# Fitting an antibody to a strand-rich face of a TonB-dependent receptor

This site on a TonB-dependent receptor from Rhodanobacter posed a problem of mixed chemistry. Its strands placed methionine and aromatic side chains among histidines, charges and exposed backbone, so an antibody Fv had to cover greasy patches without stranding their polar neighbors.

Target sequence: MGNVSGKTGNGFTYEGDYQPPSAGRVHWTATFRHNGDYAGMRHGCVHNLPGASATDLDDAIKVDIESTWTDAH

Starting Fv: VH: QVQLVQSGAEVKKPGSSVKVSCKASGDNFILLDSSWVRQAPGQGLEWMGGIDLKNGDTNYAPKFQDTVTITADKSTNTVYMEMRSLRSEDTAVYYCASRLFDPEDLTMKEPWGQGTLVTVSS VL: QSALTQPASVSGSPGQSITISCTGTSSDVEDYAYISWYQQHPGKAPKLMIFDVSERPSGVSNRFSGSKSGNTASLTISGLQVEDEADYYCSSLDRAEYQWVFGGGTKLTVL

All structures and binding outcomes here were computed, and none was measured. HC and LC mark the antibody's heavy and light chains, each numbered sequentially, and residues without a chain label belong to the target. Each variant was compared with its parent sequence, the best design up to that point.

## The rim and the central strands

The first variant combined HC I30H, HC F101V and LC Y34A. The isoleucine had rested on A72 and the phenylalanine on F12 and W69, while the tyrosine hydrogen-bonded to T29 and T31 and lay against M41. Predicted binding was much weaker, with no reliable pose. Removing two aromatic rings probably cost packing, although no substitution could be blamed individually.

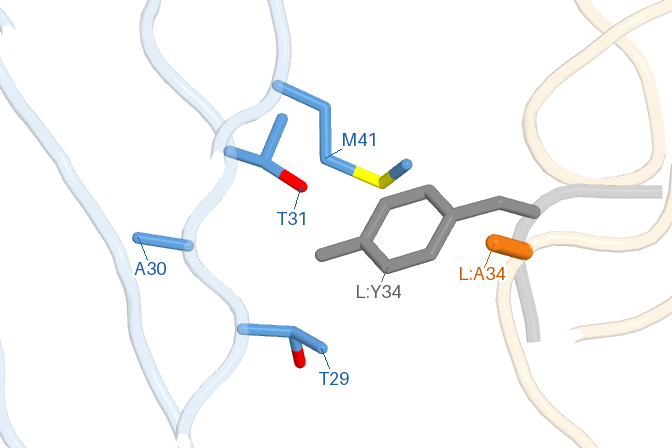
LC Y34A near T29, T31 and M41, with the old side chain gray, the new one orange and target residues blue. Only one of the repeated predictions is pictured each time, with dashes for its possible hydrogen bonds; the text follows the consensus of the predictions, so the two can differ.

HC I30T alone put a smaller, polar residue at the A72 contact. Predicted binding was essentially unchanged. Threonine still reached A72, suggesting that this rim position did not need isoleucine's bulk.

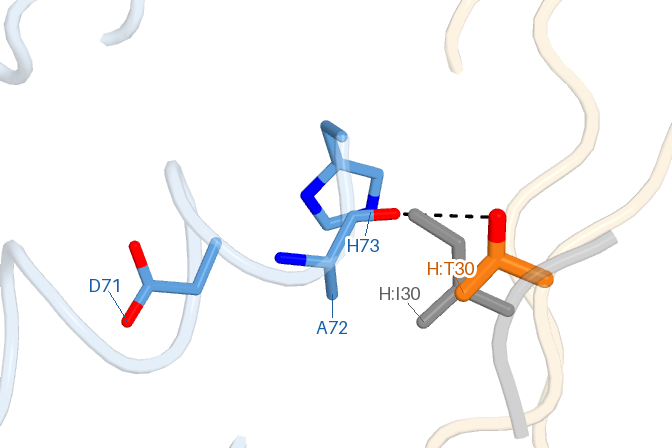
HC I30T beside D71, A72 and H73.

LC Y98L replaced a tyrosine that packed against H27 and H43 and hydrogen-bonded to the G44 backbone. The calculation favored it, and it entered the parent sequence. Leucine gave up the hydrogen bond but packed against all three residues, and the LC A96 backbone gained a bond to H27. The smaller side chain may have let the loop settle more snugly.

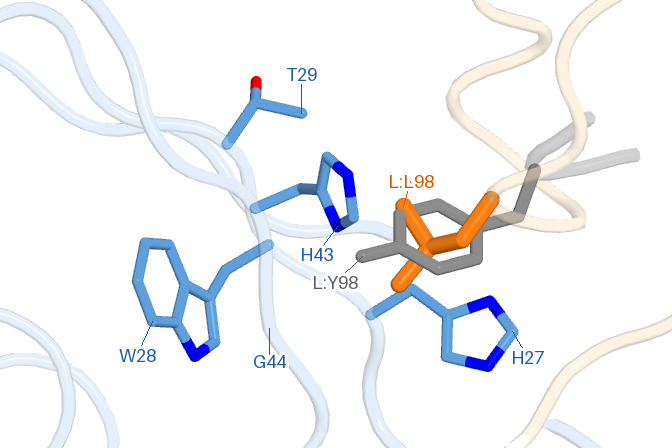
LC Y98L among H27, H43 and G44.

Next came LC Y34F with LC A96S. In the new parent, the tyrosine packed against T29, T31 and M41, and the alanine made its backbone bond to H27. The predicted effect was strongly negative. No dependable pose emerged, leaving no contacts to explain why such small changes mattered.

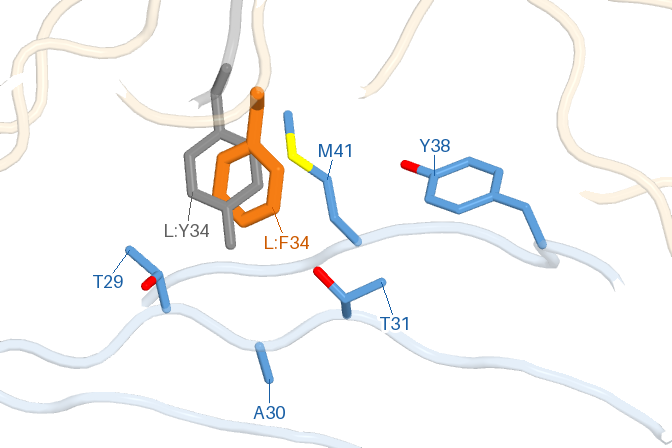
LC Y34F beside T29, T31 and M41.

The same pair was then joined by HC K54R, at a lysine that hydrogen-bonded to the side chain and backbone of S67. Predicted binding was again greatly reduced and the pose uncertain. Arginine did not rescue the pair, but its own effect remained unknown.

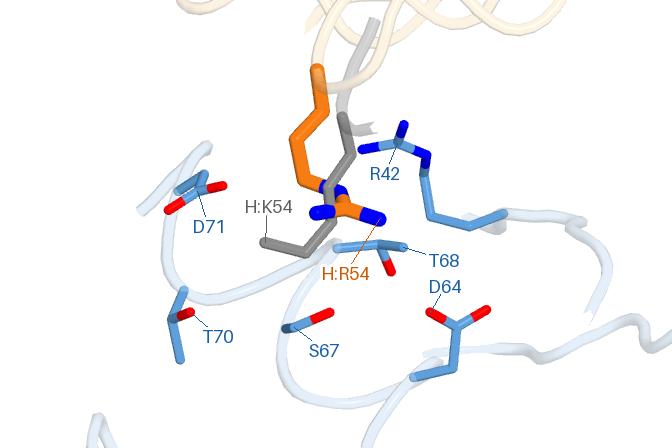
HC K54R near D64, S67 and D71.

## Charged contacts and loop edges

HC D33I and LC R95D altered an aspartate that grazed R42 and H43 and an arginine that formed a salt bridge with D17 and leaned on T29. This variant was heavily disfavored by the calculation and could not be placed reliably. Putting an acid opposite D17 plausibly turned attraction into repulsion, though losing the acid near R42 may also have contributed.

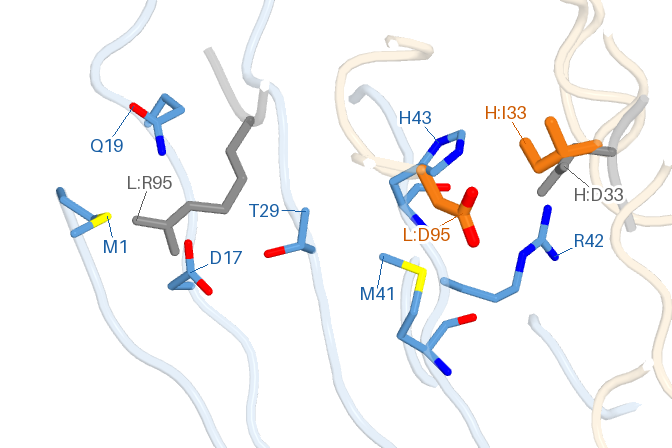
LC R95D and HC D33I overlaid on the parent's pose, near D17, T29, R42 and H43.

HC N28K and HC F29L changed two residues that only brushed H73. Predicted binding fell sharply, and no convincing complex formed. Such marginal contacts did not explain the loss; perhaps the phenylalanine supported the shape of its own loop.

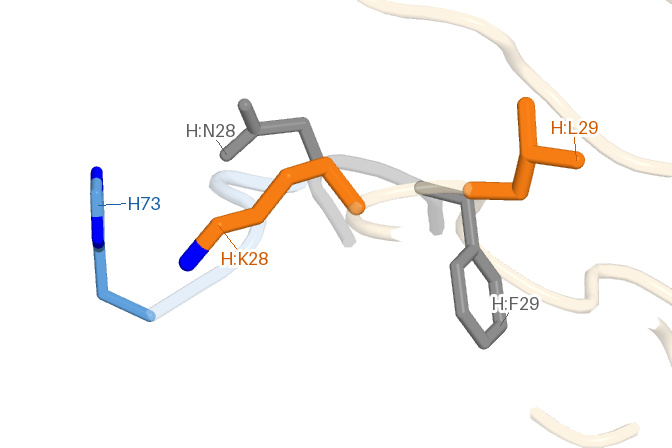
HC N28K and HC F29L near H73.

Another variant brought together HC T107K, LC Y34F and LC E97D. The threonine had scarcely reached A39, the tyrosine covered T29, T31 and M41, and the glutamate skimmed H27. Predicted binding improved, and all three were carried forward.

The lysine hydrogen-bonded to the Y38 backbone, phenylalanine preserved the tyrosine's packing, and aspartate stayed peripheral. The new bond was a plausible source of the gain, but it was not isolated. The tyrosine's hydroxyl was evidently dispensable here, which shifted suspicion for the earlier losses toward LC A96S or its pairing with phenylalanine.

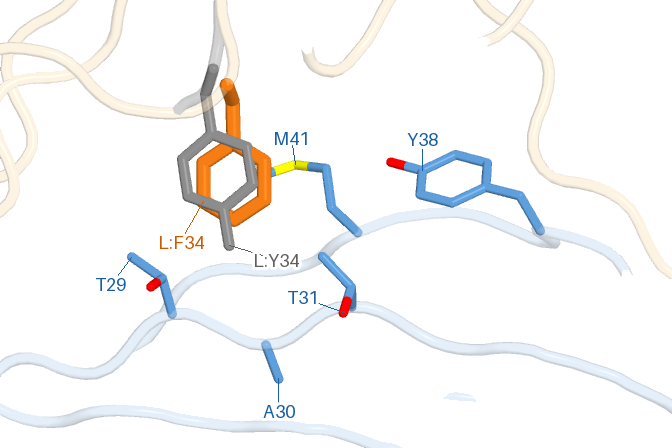
LC Y34F against T29, T31 and M41.

## Around M41, R42 and H43

HC D33Q neutralized the aspartate at the edge of R42. The predicted effect was negative. Glutamine packed against H43 and bonded to its backbone, and LC W100 also gained contacts there. These additions apparently could not make up for removing a negative charge near the target's arginine.

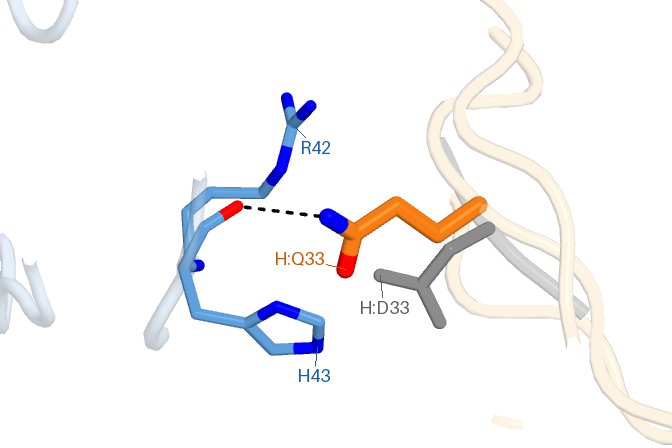
HC D33Q beside R42 and H43.

HC R99K exchanged an arginine lying against M41 for the other long, basic residue. It was predicted to be harmless, without displacing the parent. Lysine hydrogen-bonded to the M41 backbone, while a salt bridge between LC E55 and R33 disappeared. Either base seemed able to serve here.

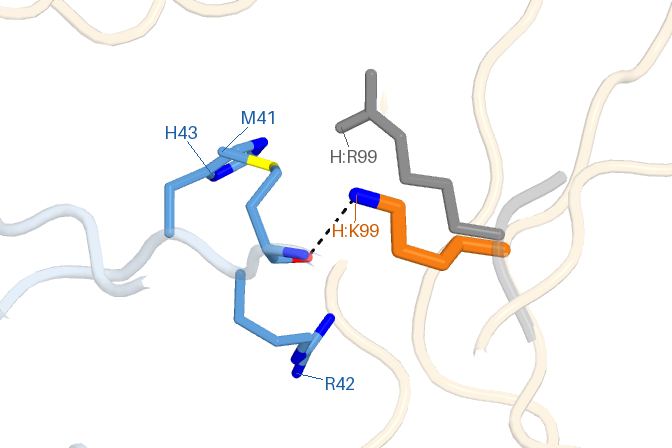
HC R99K near M41, R42 and H43.

HC R99A cut the same arginine back to a methyl group. Predicted binding was weaker. Alanine made no consistent target contact, and the bridge from LC E55 to R33 was again absent. Since lysine had lost that bridge harmlessly, the missing reach or charge at HC position 99 was the likelier cause.

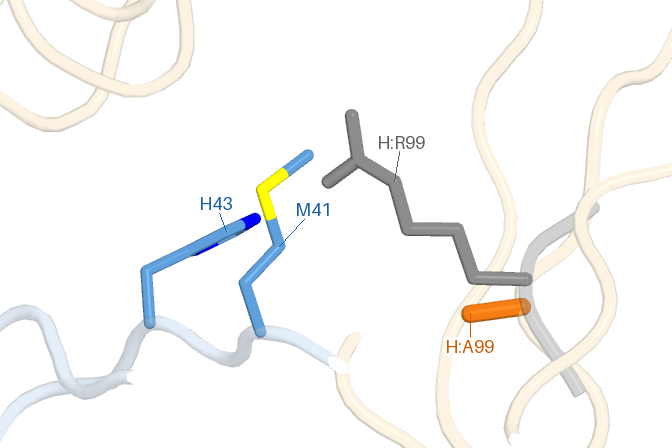
HC R99A near M41 and H43.

## The aromatic flank and Y38

HC L106P was paired with LC D52M. The leucine had packed against F12 and H34, and the aspartate both touched and hydrogen-bonded to Y38. The pair was predicted to be very harmful, leaving no credible pose. Proline could have distorted the loop, while methionine could not reproduce the aspartate's hydrogen bonding; either might have been enough.

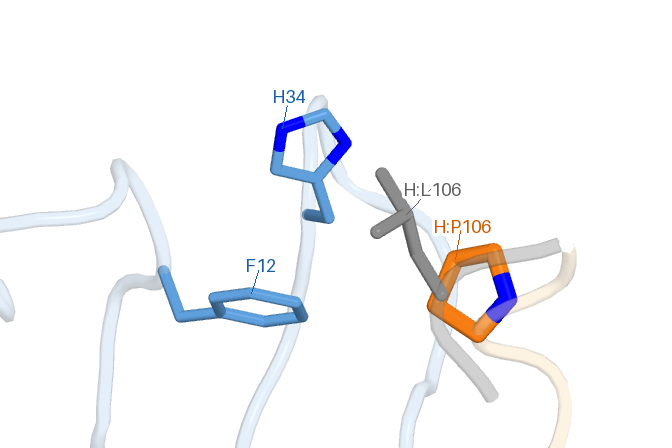
HC L106P overlaid on the parent's pose beside F12 and H34.

LC D52W changed only that partner of Y38. Predicted binding was far weaker, again without a trustworthy pose. Tryptophan removed the carboxylate and probably crowded the site, suggesting that a small hydrogen-bond acceptor suited it better than extra hydrophobic surface.

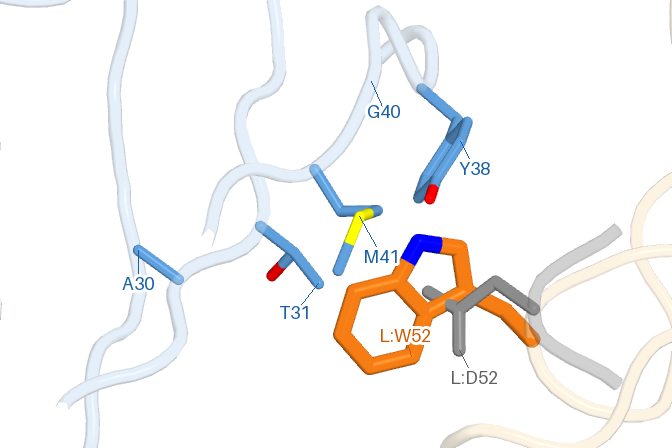
LC D52W overlaid on the parent's pose near T31, Y38 and M41.

## The histidine patch and the periphery

HC L32V, HC R99M and LC L98E altered residues that packed, respectively, against R42, against M41, and across H27, H43 and G44. The calculation disfavored this combination. Valine kept its contact, methionine hardly reached M41, and glutamate bonded to H27 but let go of G44. HC F101 also lost W69, HC K107 lost Y38, and HC M108 lost M41. The heavy-chain loop seemed to have loosened, consistent with a role for a base at HC position 99, though the three effects were inseparable.

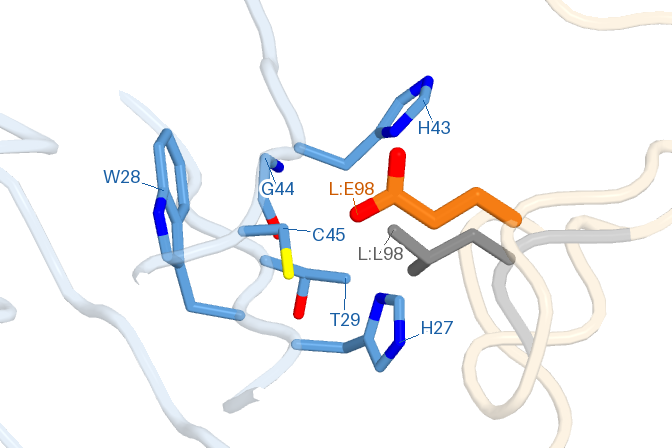
LC L98E among H27, H43 and G44.

HC I30T returned alongside LC A96N, changing the residue on A72 and the one whose backbone bonded to H27. The predicted effect was positive, and both joined the parent sequence. Threonine now had no persistent target contact, asparagine kept the backbone bond, and LC F34 and LC F51 gained packing on R42 and M41, respectively. HC I30T had been neutral in an earlier background, so asparagine may have helped by adjusting the loop, but it was never tested alone.

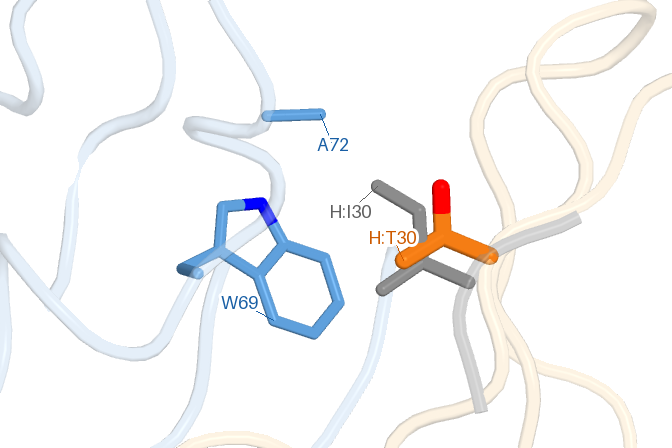
HC I30T near W69 and A72.

HC D52E and LC E55Y changed an aspartate salt-bridged to R42 and a glutamate resting against Y38. Predicted binding was about the same, so the parent was retained. Both contacts survived, suggesting that R42 accepted either acid and that this edge of Y38 tolerated different side chains.

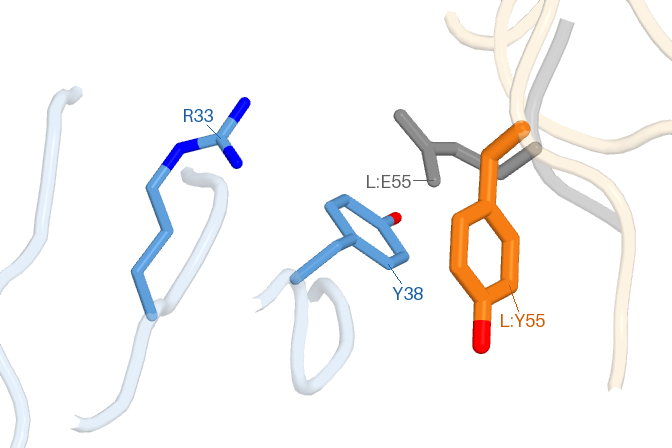
LC E55Y beside R33 and Y38.

## What the site asks of a binder

The best design carried HC I30T and T107K with LC Y34F, A96N, E97D and Y98L. Its predicted binding was far stronger than that of the starting Fv, and its interface was modelled with confidence.

Final Fv: VH: QVQLVQSGAEVKKPGSSVKVSCKASGDNFTLLDSSWVRQAPGQGLEWMGGIDLKNGDTNYAPKFQDTVTITADKSTNTVYMEMRSLRSEDTAVYYCASRLFDPEDLKMKEPWGQGTLVTVSS VL: QSALTQPASVSGSPGQSITISCTGTSSDVEDYAFISWYQQHPGKAPKLMIFDVSERPSGVSNRFSGSKSGNTASLTISGLQVEDEADYYCSSLDRNDLQWVFGGGTKLTVL

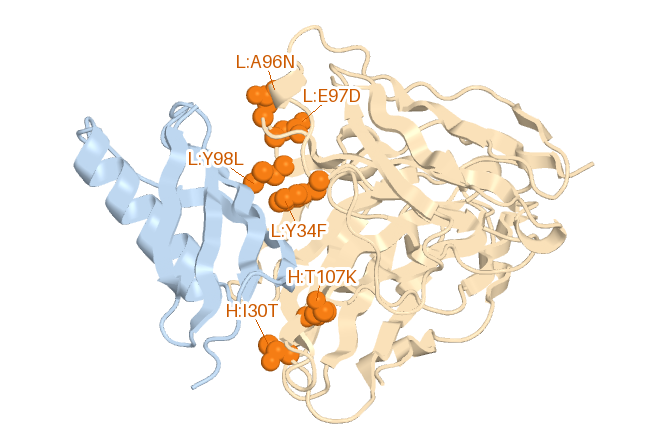
The final complex, with the target pale blue, the antibody pale orange and the changed side chains as orange spheres.

The predictions favored hydrophobic cover surrounded by matched polar groups. An aromatic ring at LC 34 lay over T29 and M41, leucine at LC 98 fitted H27 and G44, and HC F101 and HC L106 covered the patch around F12. HC M108 packed against M41 and paired its backbone with A39, while HC K107 and LC N96 bonded to the Y38 backbone and H27, respectively.

The preferred charge pattern placed acids at HC 33 and HC 52 opposite R42, arginine at LC 95 opposite D17, a long base at HC 99, and aspartate at LC 52 beside Y38. The calculations argued against bulk at LC 52, neutralizing HC 33 and truncating HC 99. Less directly, they warned against reversing the charge at LC 95, serine at LC 96, proline at HC 106 and altering HC 28 and HC 29 together. HC 30 and LC 55 appeared more forgiving.